The target was LOB domain-containing protein 23 from Arabidopsis thaliana.

Target sequence: MNPKRCAACKYLRRRCPKDCVFSPYFPPNDPQKFACVHRIYGAGNVSKMLQQLPDQTRAEAVESLCFEAKCRVDDPVYGCVGIIHLLKTQIQKTQNELAKTQAEIAVAQTKLSQTHISDFM

Starting nanobody, numbered sequentially rather than by an antibody scheme: DVQLVESGGGLVQAGGSLRLSCAASGFSVNVFMMYWGRQAPGKGREWVSGIFSLSDDTAYASSVKGRFTISRDNAKNTLYLQMNNLKPEDTALYYCAKVSYSGGVPTVYWGQGTQVTVSS

The two are predicted to dock like this:
Amino acid sequence: MNPKRCAACKYLRRRCPKDCVFSPYFPPNDPQKFACVHRIYGAGNVSKMLQQLPDQTRAEAVESLCFEAKCRVDDPVYGCVGIIHLLKTQIQKTQNELAKTQAEIAVAQTKLSQTHISDFM
Amino acid sequence: DVQLVESGGGLVQAGGSLRLSCAASGFSVNVFMMYWGRQAPGKGREWVSGIFSLSDDTAYASSVKGRFTISRDNAKNTLYLQMNNLKPEDTALYYCAKVSYSGGVPTVYWGQGTQVTVSS
């Protein structure tokens, strides 16, 4: 038996067993995490999903559900689709700027080497 | 290991229909948000349609709403895109994507895509 009920069992007003499927992923210090997931998916559906997943894959699944649930509360029609696309575009833009800056540094370093050679000749 | 294999593309006349399939492995299509995207020649990637985790709830880009339908078959671990009333501007490489979220950043896995060409 867990010494404190996890956020899921606390919300559902039930005993938190030692092998609670929610306990590792819904700590009592973040009740809003479970509330969002329960509102969007329902605790029964989340429990069923977790029981069917290998233990090592459950954390990623829960974090992905939590992110999606939060986005859907904020934008019920599109959820996180727009945010994911925008972030991906920003990552590509940042990578392009990094590549451009690295190329500019390389050109400047070549010019310094060429200037030194010219000065000696 | 996550793999996504799209199929069902081809050449079709305007007004026609196609059904795309995305066979997934390494994860359950029910557990993660998934979507279809497309890329026309010389253009950026465009989001087309998404389906949310653990549900039949869906979303569509305005350009395809009413013509395209996203769905999945959990038993076959496969995502579908039914495309009706196709137009030449729908010509693109279509790819499916799995979205996961870990460490504060979403990660997107894509397939290699299937070509759809709509002739006038």

All structures and binding outcomes here were computed, and none was measured.

The first variant was F32→Y/F52→A/S53→A. In CDR1, F32 lay against target E60, A61 and S64. In CDR2, F52 covered target E68, R72, Y78 and G79, while S53 touched target Y41 and hydrogen-bonded to E68. The variant gave a large loss in predicted affinity. Y32 added a hydrogen bond to target E60, but A52 reached only C80, and A53 kept just its backbone bond to E68. The new bond probably could not repay the missing ring and hydroxyl.

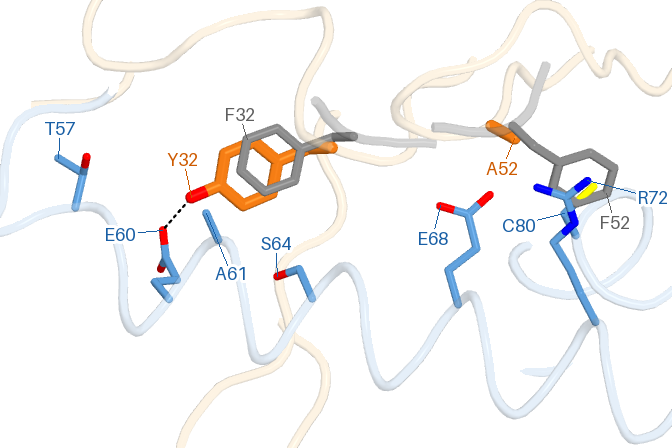
F32→Y and F52→A near target E60, S64, E68 and C80, with old side chains gray, new ones orange and target residues blue. Dashes in these pictures mark polar contacts in a single prediction; only those that persist from model to model count as bonds in the text.

F52→W/L54→V enlarged that CDR2 ring and shortened L54, which nestled among target Y41, M49 and L65. What these edits did to predicted binding was weaken it greatly. W52 retained the ring's partners and added target C80, whereas V54 lost M49 and binder S53 left Y41. A poorer fit around this hydrophobic patch may have outweighed the extra contact.

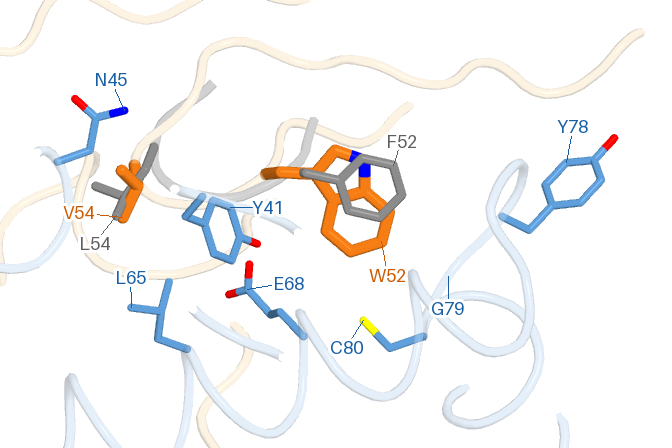
F52→W and L54→V with target Y41, L65, E68, Y78 and C80.

M33→N/F52→R/S53→A changed both CDR2 residues beside target E68, along with CDR1's M33, which touched target C80, V81 and I84. Following these edits, the complex showed severely impaired predicted binding. No reliable pose emerged, so new contacts could not be read. Polar replacements plausibly suited the largely nonpolar surface poorly, and target R72 may have repelled the arginine.

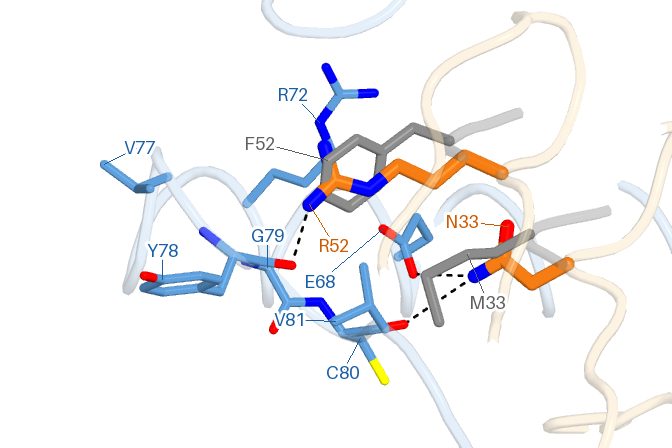
F52→R and M33→N with target E68, R72, Y78, C80 and V81.

F32→H/M33→N altered adjacent CDR1 residues, the first resting by target A61 and the second by C80 and I84. Predicted affinity fell steeply, and again the binder could not be placed with confidence. Since CDR2 was unchanged, making this hydrophobic pair more polar appeared sufficient to disrupt the interface.

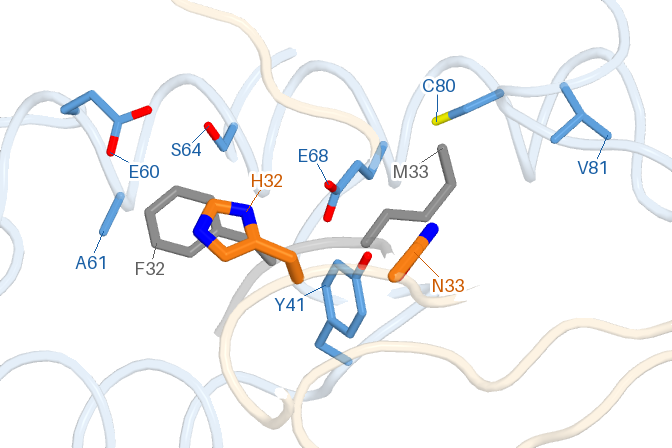
M33→N and F32→H with target E60, A61, S64, C80 and V81.

Next came N30→R/V31→A/S53→A/Y101→F. In CDR1, N30 had no stable partner and V31 touched target M49, L53 and A61. S53 bonded to target E68, and CDR3's Y101 lay along target E63, S64 and F67. The edits weakened predicted binding. In a shifted pose, R30 bonded to target Q52 and F101 reached C80 and I83, but A31 retained only M49, A53 lacked the side-chain bond, and binder F52 left Y78 and G79. Those losses apparently outweighed the gains.

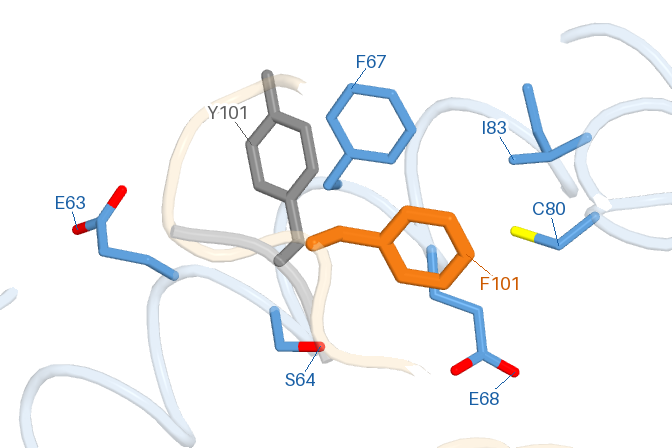
Y101→F with target E63, S64, F67, E68, C80 and I83.

S53→A/L54→G removed the hydroxyl that bonded to target E68 and the leucine that met Y41, M49 and L65. Afterward, the modelled complex showed impaired binding. G54 made a backbone hydrogen bond to target N45, probably a poor exchange for burying a hydrophobic side chain. The starting design remained the parent.

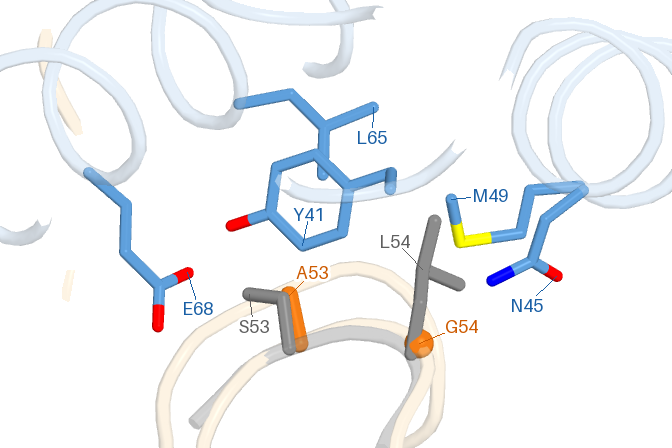
S53→A and L54→G with target Y41, N45, M49, L65 and E68.

Y101→V/P106→M changed CDR3, where the tyrosine met target E63, S64 and F67 and the proline met I84 and L87. This variant brought a slight gain in predicted affinity and became the parent. V101 preserved the tyrosine's contacts, M106 touched target F67 and I84, and the backbones of binder G103 and G104 bonded to target E63. The loop may have settled closer to the helix, though neither edit could be credited alone.

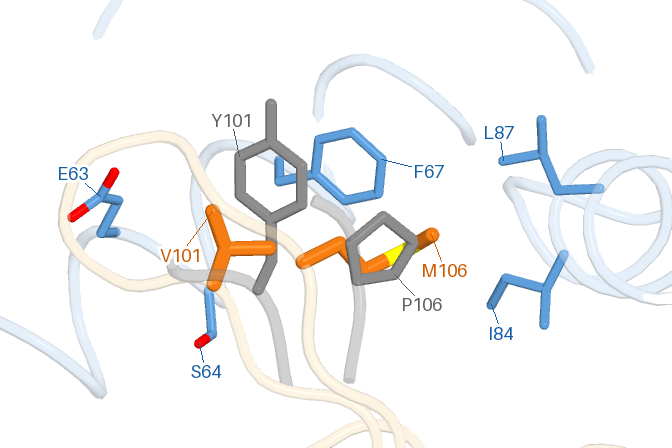
Y101→V and P106→M with target E63, S64, F67, I84 and L87.

M33→L/S53→A/M106→P replaced the serine at target E68 and two methionines, M33 now touching target E68, C80 and V81, and M106 touching F67 and I84. The edits left predicted binding about as it was, and the parent stayed. The binder shifted, placing L33 on target I83, P106 on L87, and both Y35 and R45 on I91. These contacts perhaps offset the lost serine bond and binder W47's departure from target Y78 and V81.

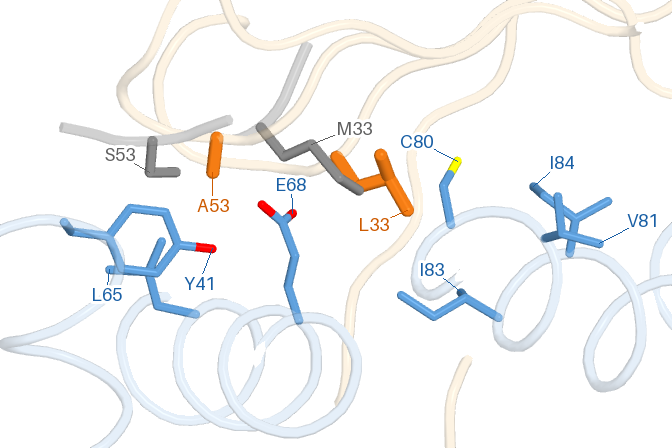
M33→L and S53→A with target Y41, E68, C80, V81 and I83.

V31→M/F32→E/S102→N/V108→Q changed the CDR1 pair around target A61 and two CDR3 residues: S102 grazed target E60 and E63, and V108 touched K88. Following these edits, predicted binding was badly impaired, with no dependable pose. A carboxylate facing target E60 was a plausible cause, but its effect was not isolated.

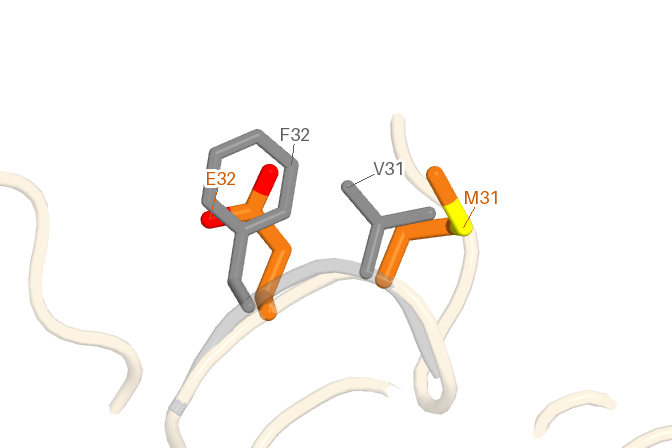
V31→M and F32→E, with the old binder laid onto the new pose and no target residue near enough to draw.

In L54→F/S55→Q/V108→Q, the leucine had occupied the target's Y41, M49 and L65 patch, the serine had brushed R72, and the valine had met K88. Predicted affinity was roughly level with that of the parent, which was kept. The pose moved, yet F54 held the same patch, suggesting room for a larger hydrophobe. Q55 bonded to the backbone of target I40 and Q108 to target Q90, without evident net benefit.

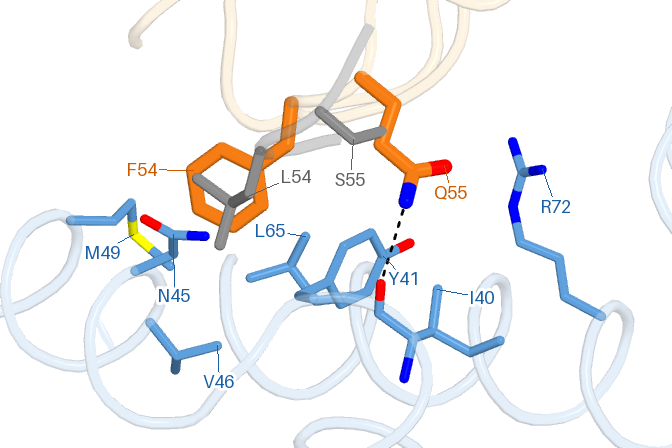
L54→F and S55→Q with target I40, Y41, M49, L65 and R72.

D57→I/V101→F replaced CDR2's salt-bridge partner for target R72 and the valine beside target E63, S64 and F67. Their effect was to weaken predicted binding. I57 only skimmed R72. F101 contacted target F67 and added a backbone-to-backbone bond with S64, while binder G104 lost its bond to E63. In this pose, the broken polar contacts seemingly went uncompensated.

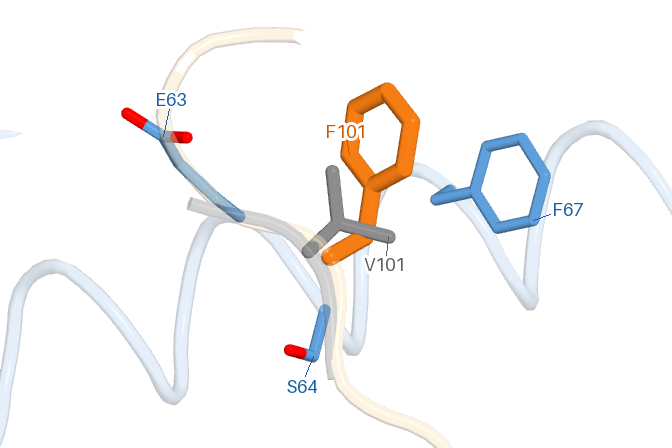
V101→F with target E63, S64 and F67.

S53→A/V101→F paired the same CDR3 edit with removal of the hydroxyl bonded to target E68. The resulting complex showed slightly impaired predicted binding. F101 again engaged target S64 and F67, but binder G103 and G104 both released E63, and A53 held E68 only through its backbone. Either loss could have explained the small decline.

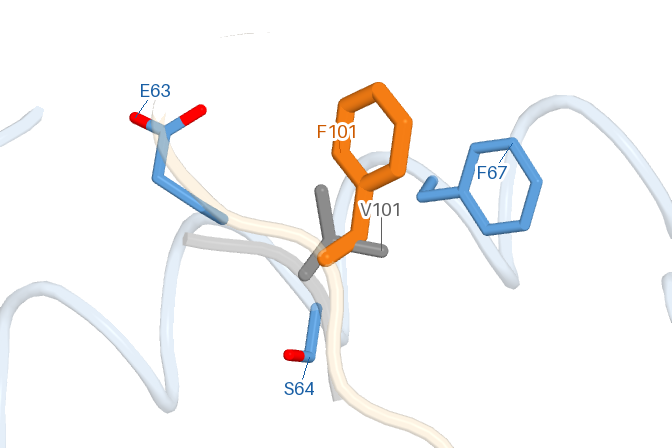
V101→F beside target E63, S64 and F67.

M33→Q/Y35→D/F52→D/K98→H spanned all three loops. M33 and F52 lay around target E68 and the stretch from Y78 to V81, Y35 touched target I84, and K98 grazed E60. The variant suffered a large loss in predicted affinity and had no trustworthy pose. Burying charges is costly, so aspartates facing a nonpolar surface and the acidic target E68 were likely liabilities.

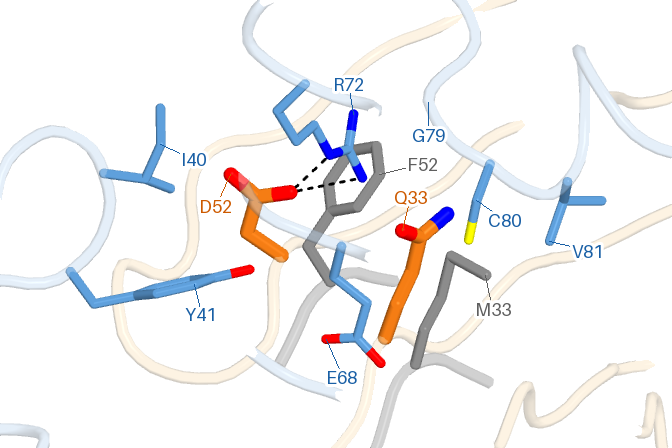
F52→D and M33→Q with target Y41, E68, R72, C80 and V81.

S28→T/M33→L/D57→I/V101→F revisited the salt bridge to target R72 and the valine by F67. In CDR1, S28 had no consistent contact, and M33 met target E68, C80 and V81. Together the edits strengthened predicted binding, making this the parent. The binder repositioned: L33 met target L87, Y35 reached L87 and I91, and framework R45 made a backbone hydrogen bond with Q95. F101 lay against target S64, F67 and E68, while T28 and I57 made only glancing contact.

Because D57→I/V101→F alone had hurt the same parent, the difference lay in adding S28→T/M33→L. Leucine was the likelier contributor, since its earlier appearance had also accompanied a shift toward target I91, although without a gain.

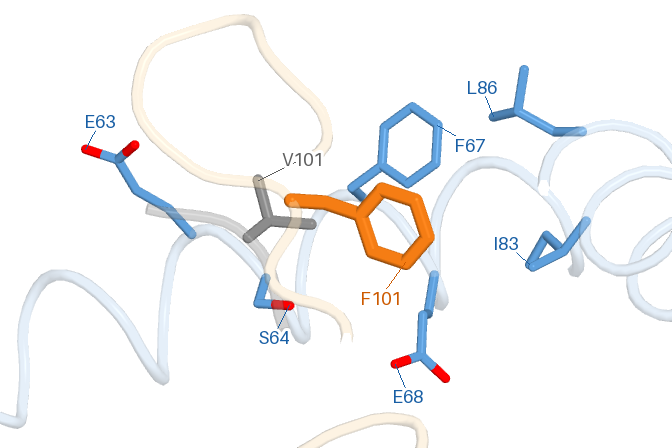
V101→F with target S64, F67, E68, I83 and L86.

F52→H/K98→Y/F101→V followed. F52 now rested on target C80, I83 and I84, K98 formed a salt bridge with E60, and F101 covered S64, F67 and E68. After these edits, the complex showed greatly impaired predicted binding, and its pose was uncertain. Giving up two hydrophobic rings and a charge pair probably removed too much support at once.

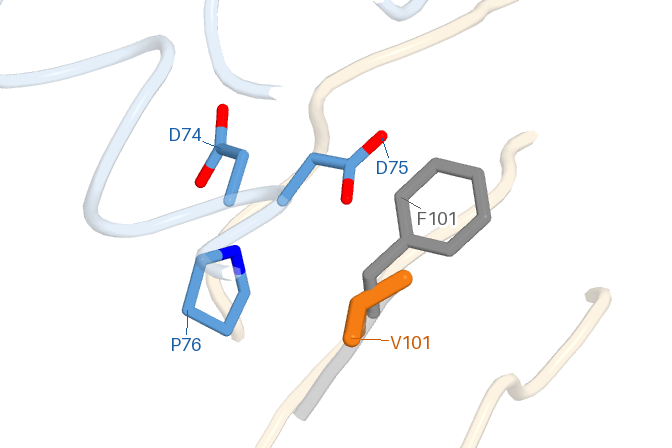
F101→V, with the old binder laid onto the new pose, near target D74, D75 and P76.

I57→D/F101→Y/M106→P restored three starting residues. I57 had skimmed target R72 and C80, F101 had lain by F67 and E68, and M106 had met L86, L87 and Q90. Predicted affinity dropped sharply. D57 recovered the salt bridge to target R72, but the pose shifted, taking binder L33 off L87 and Y35 off L87 and I91. The restored residues may have favored the earlier placement at the expense of these hydrophobic contacts.

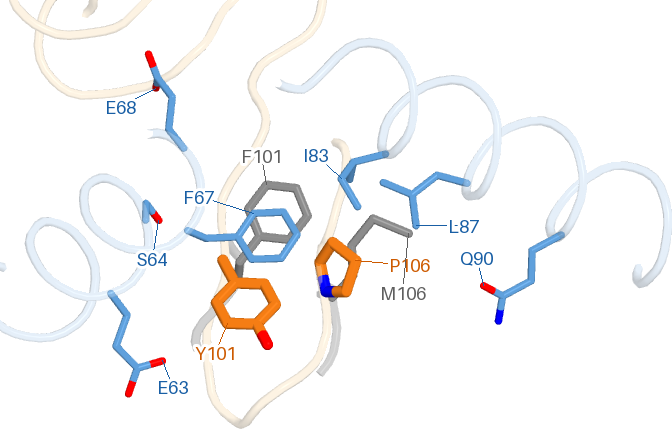
F101→Y and M106→P with target E63, F67, I83, L87 and Q90.

V31→A/Y35→L/M106→P changed the valine on target M49 and A61, the tyrosine on L87 and I91, and the methionine on L86, L87 and Q90. The edits slightly strengthened predicted binding and were kept. A31 touched target M49 and L53, L35 held L87, and P106 retained the methionine's partners. Binder L54 also gained target V46, and framework W110 gained I91. Smaller side chains may have allowed a snugger fit.

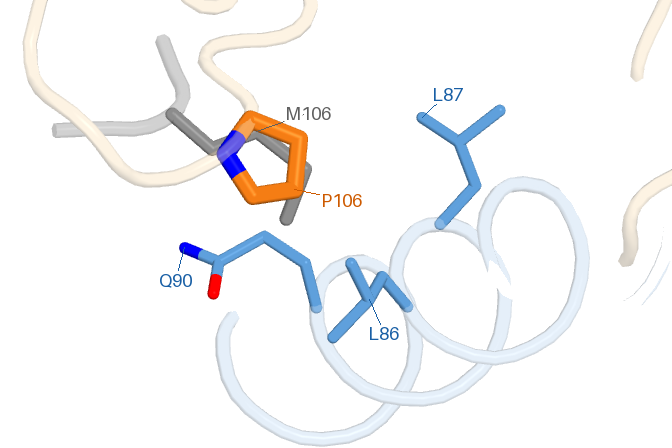
M106→P with target L86, L87 and Q90.

That variant was the best overall and was predicted to bind far better than the start. It carried S28→T/V31→A/M33→L/Y35→L/D57→I/Y101→F.

Final sequence: DVQLVESGGGLVQAGGSLRLSCAASGFTVNAFLMLWGRQAPGKGREWVSGIFSLSDITAYASSVKGRFTISRDNAKNTLYLQMNNLKPEDTALYYCAKVSFSGGVPTVYWGQGTQVTVSS

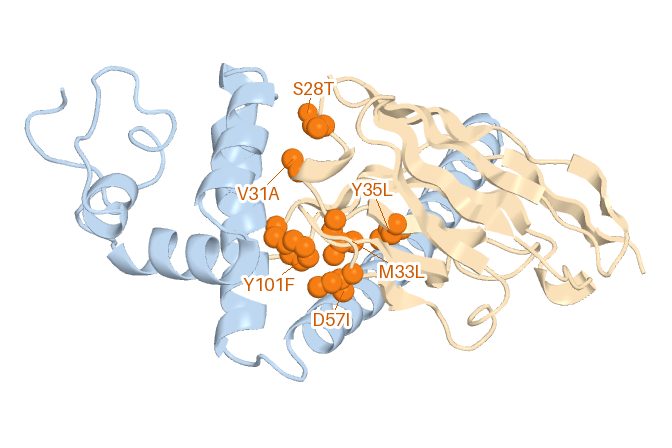
The final complex, with the target pale blue, the binder pale orange and side chains differing from the start as orange spheres.

The predictions favored hydrophobic coverage of the target helix from C80 to I91. Binder F52 covered target C80, I83 and I84, binder L33, L35, V99 and P106 gathered around L87, and framework W47 and W110 flanked them. A second target patch, Y41, V46, M49 and L65, suited leucine at binder position 54, with phenylalanine apparently tolerated. Along the target helix from E60 to E68, binder F32 and F101 supplied rings, K98 and S100 supplied a charge and a hydroxyl for E60, and S53 supplied a hydroxyl for E68.

The predictions argued against strongly polar or charged replacements at binder positions 32, 33 and 52, and against shrinking L54. Every variant that replaced F52 fared far worse, and none with S53→A improved, although these edits always came with others. Positions 57, 101 and 106 depended on context: I57 and F101 were favored only alongside T28 and L33, in a pose that exchanged the salt bridge to target R72 for hydrophobic contact around L87 and I91.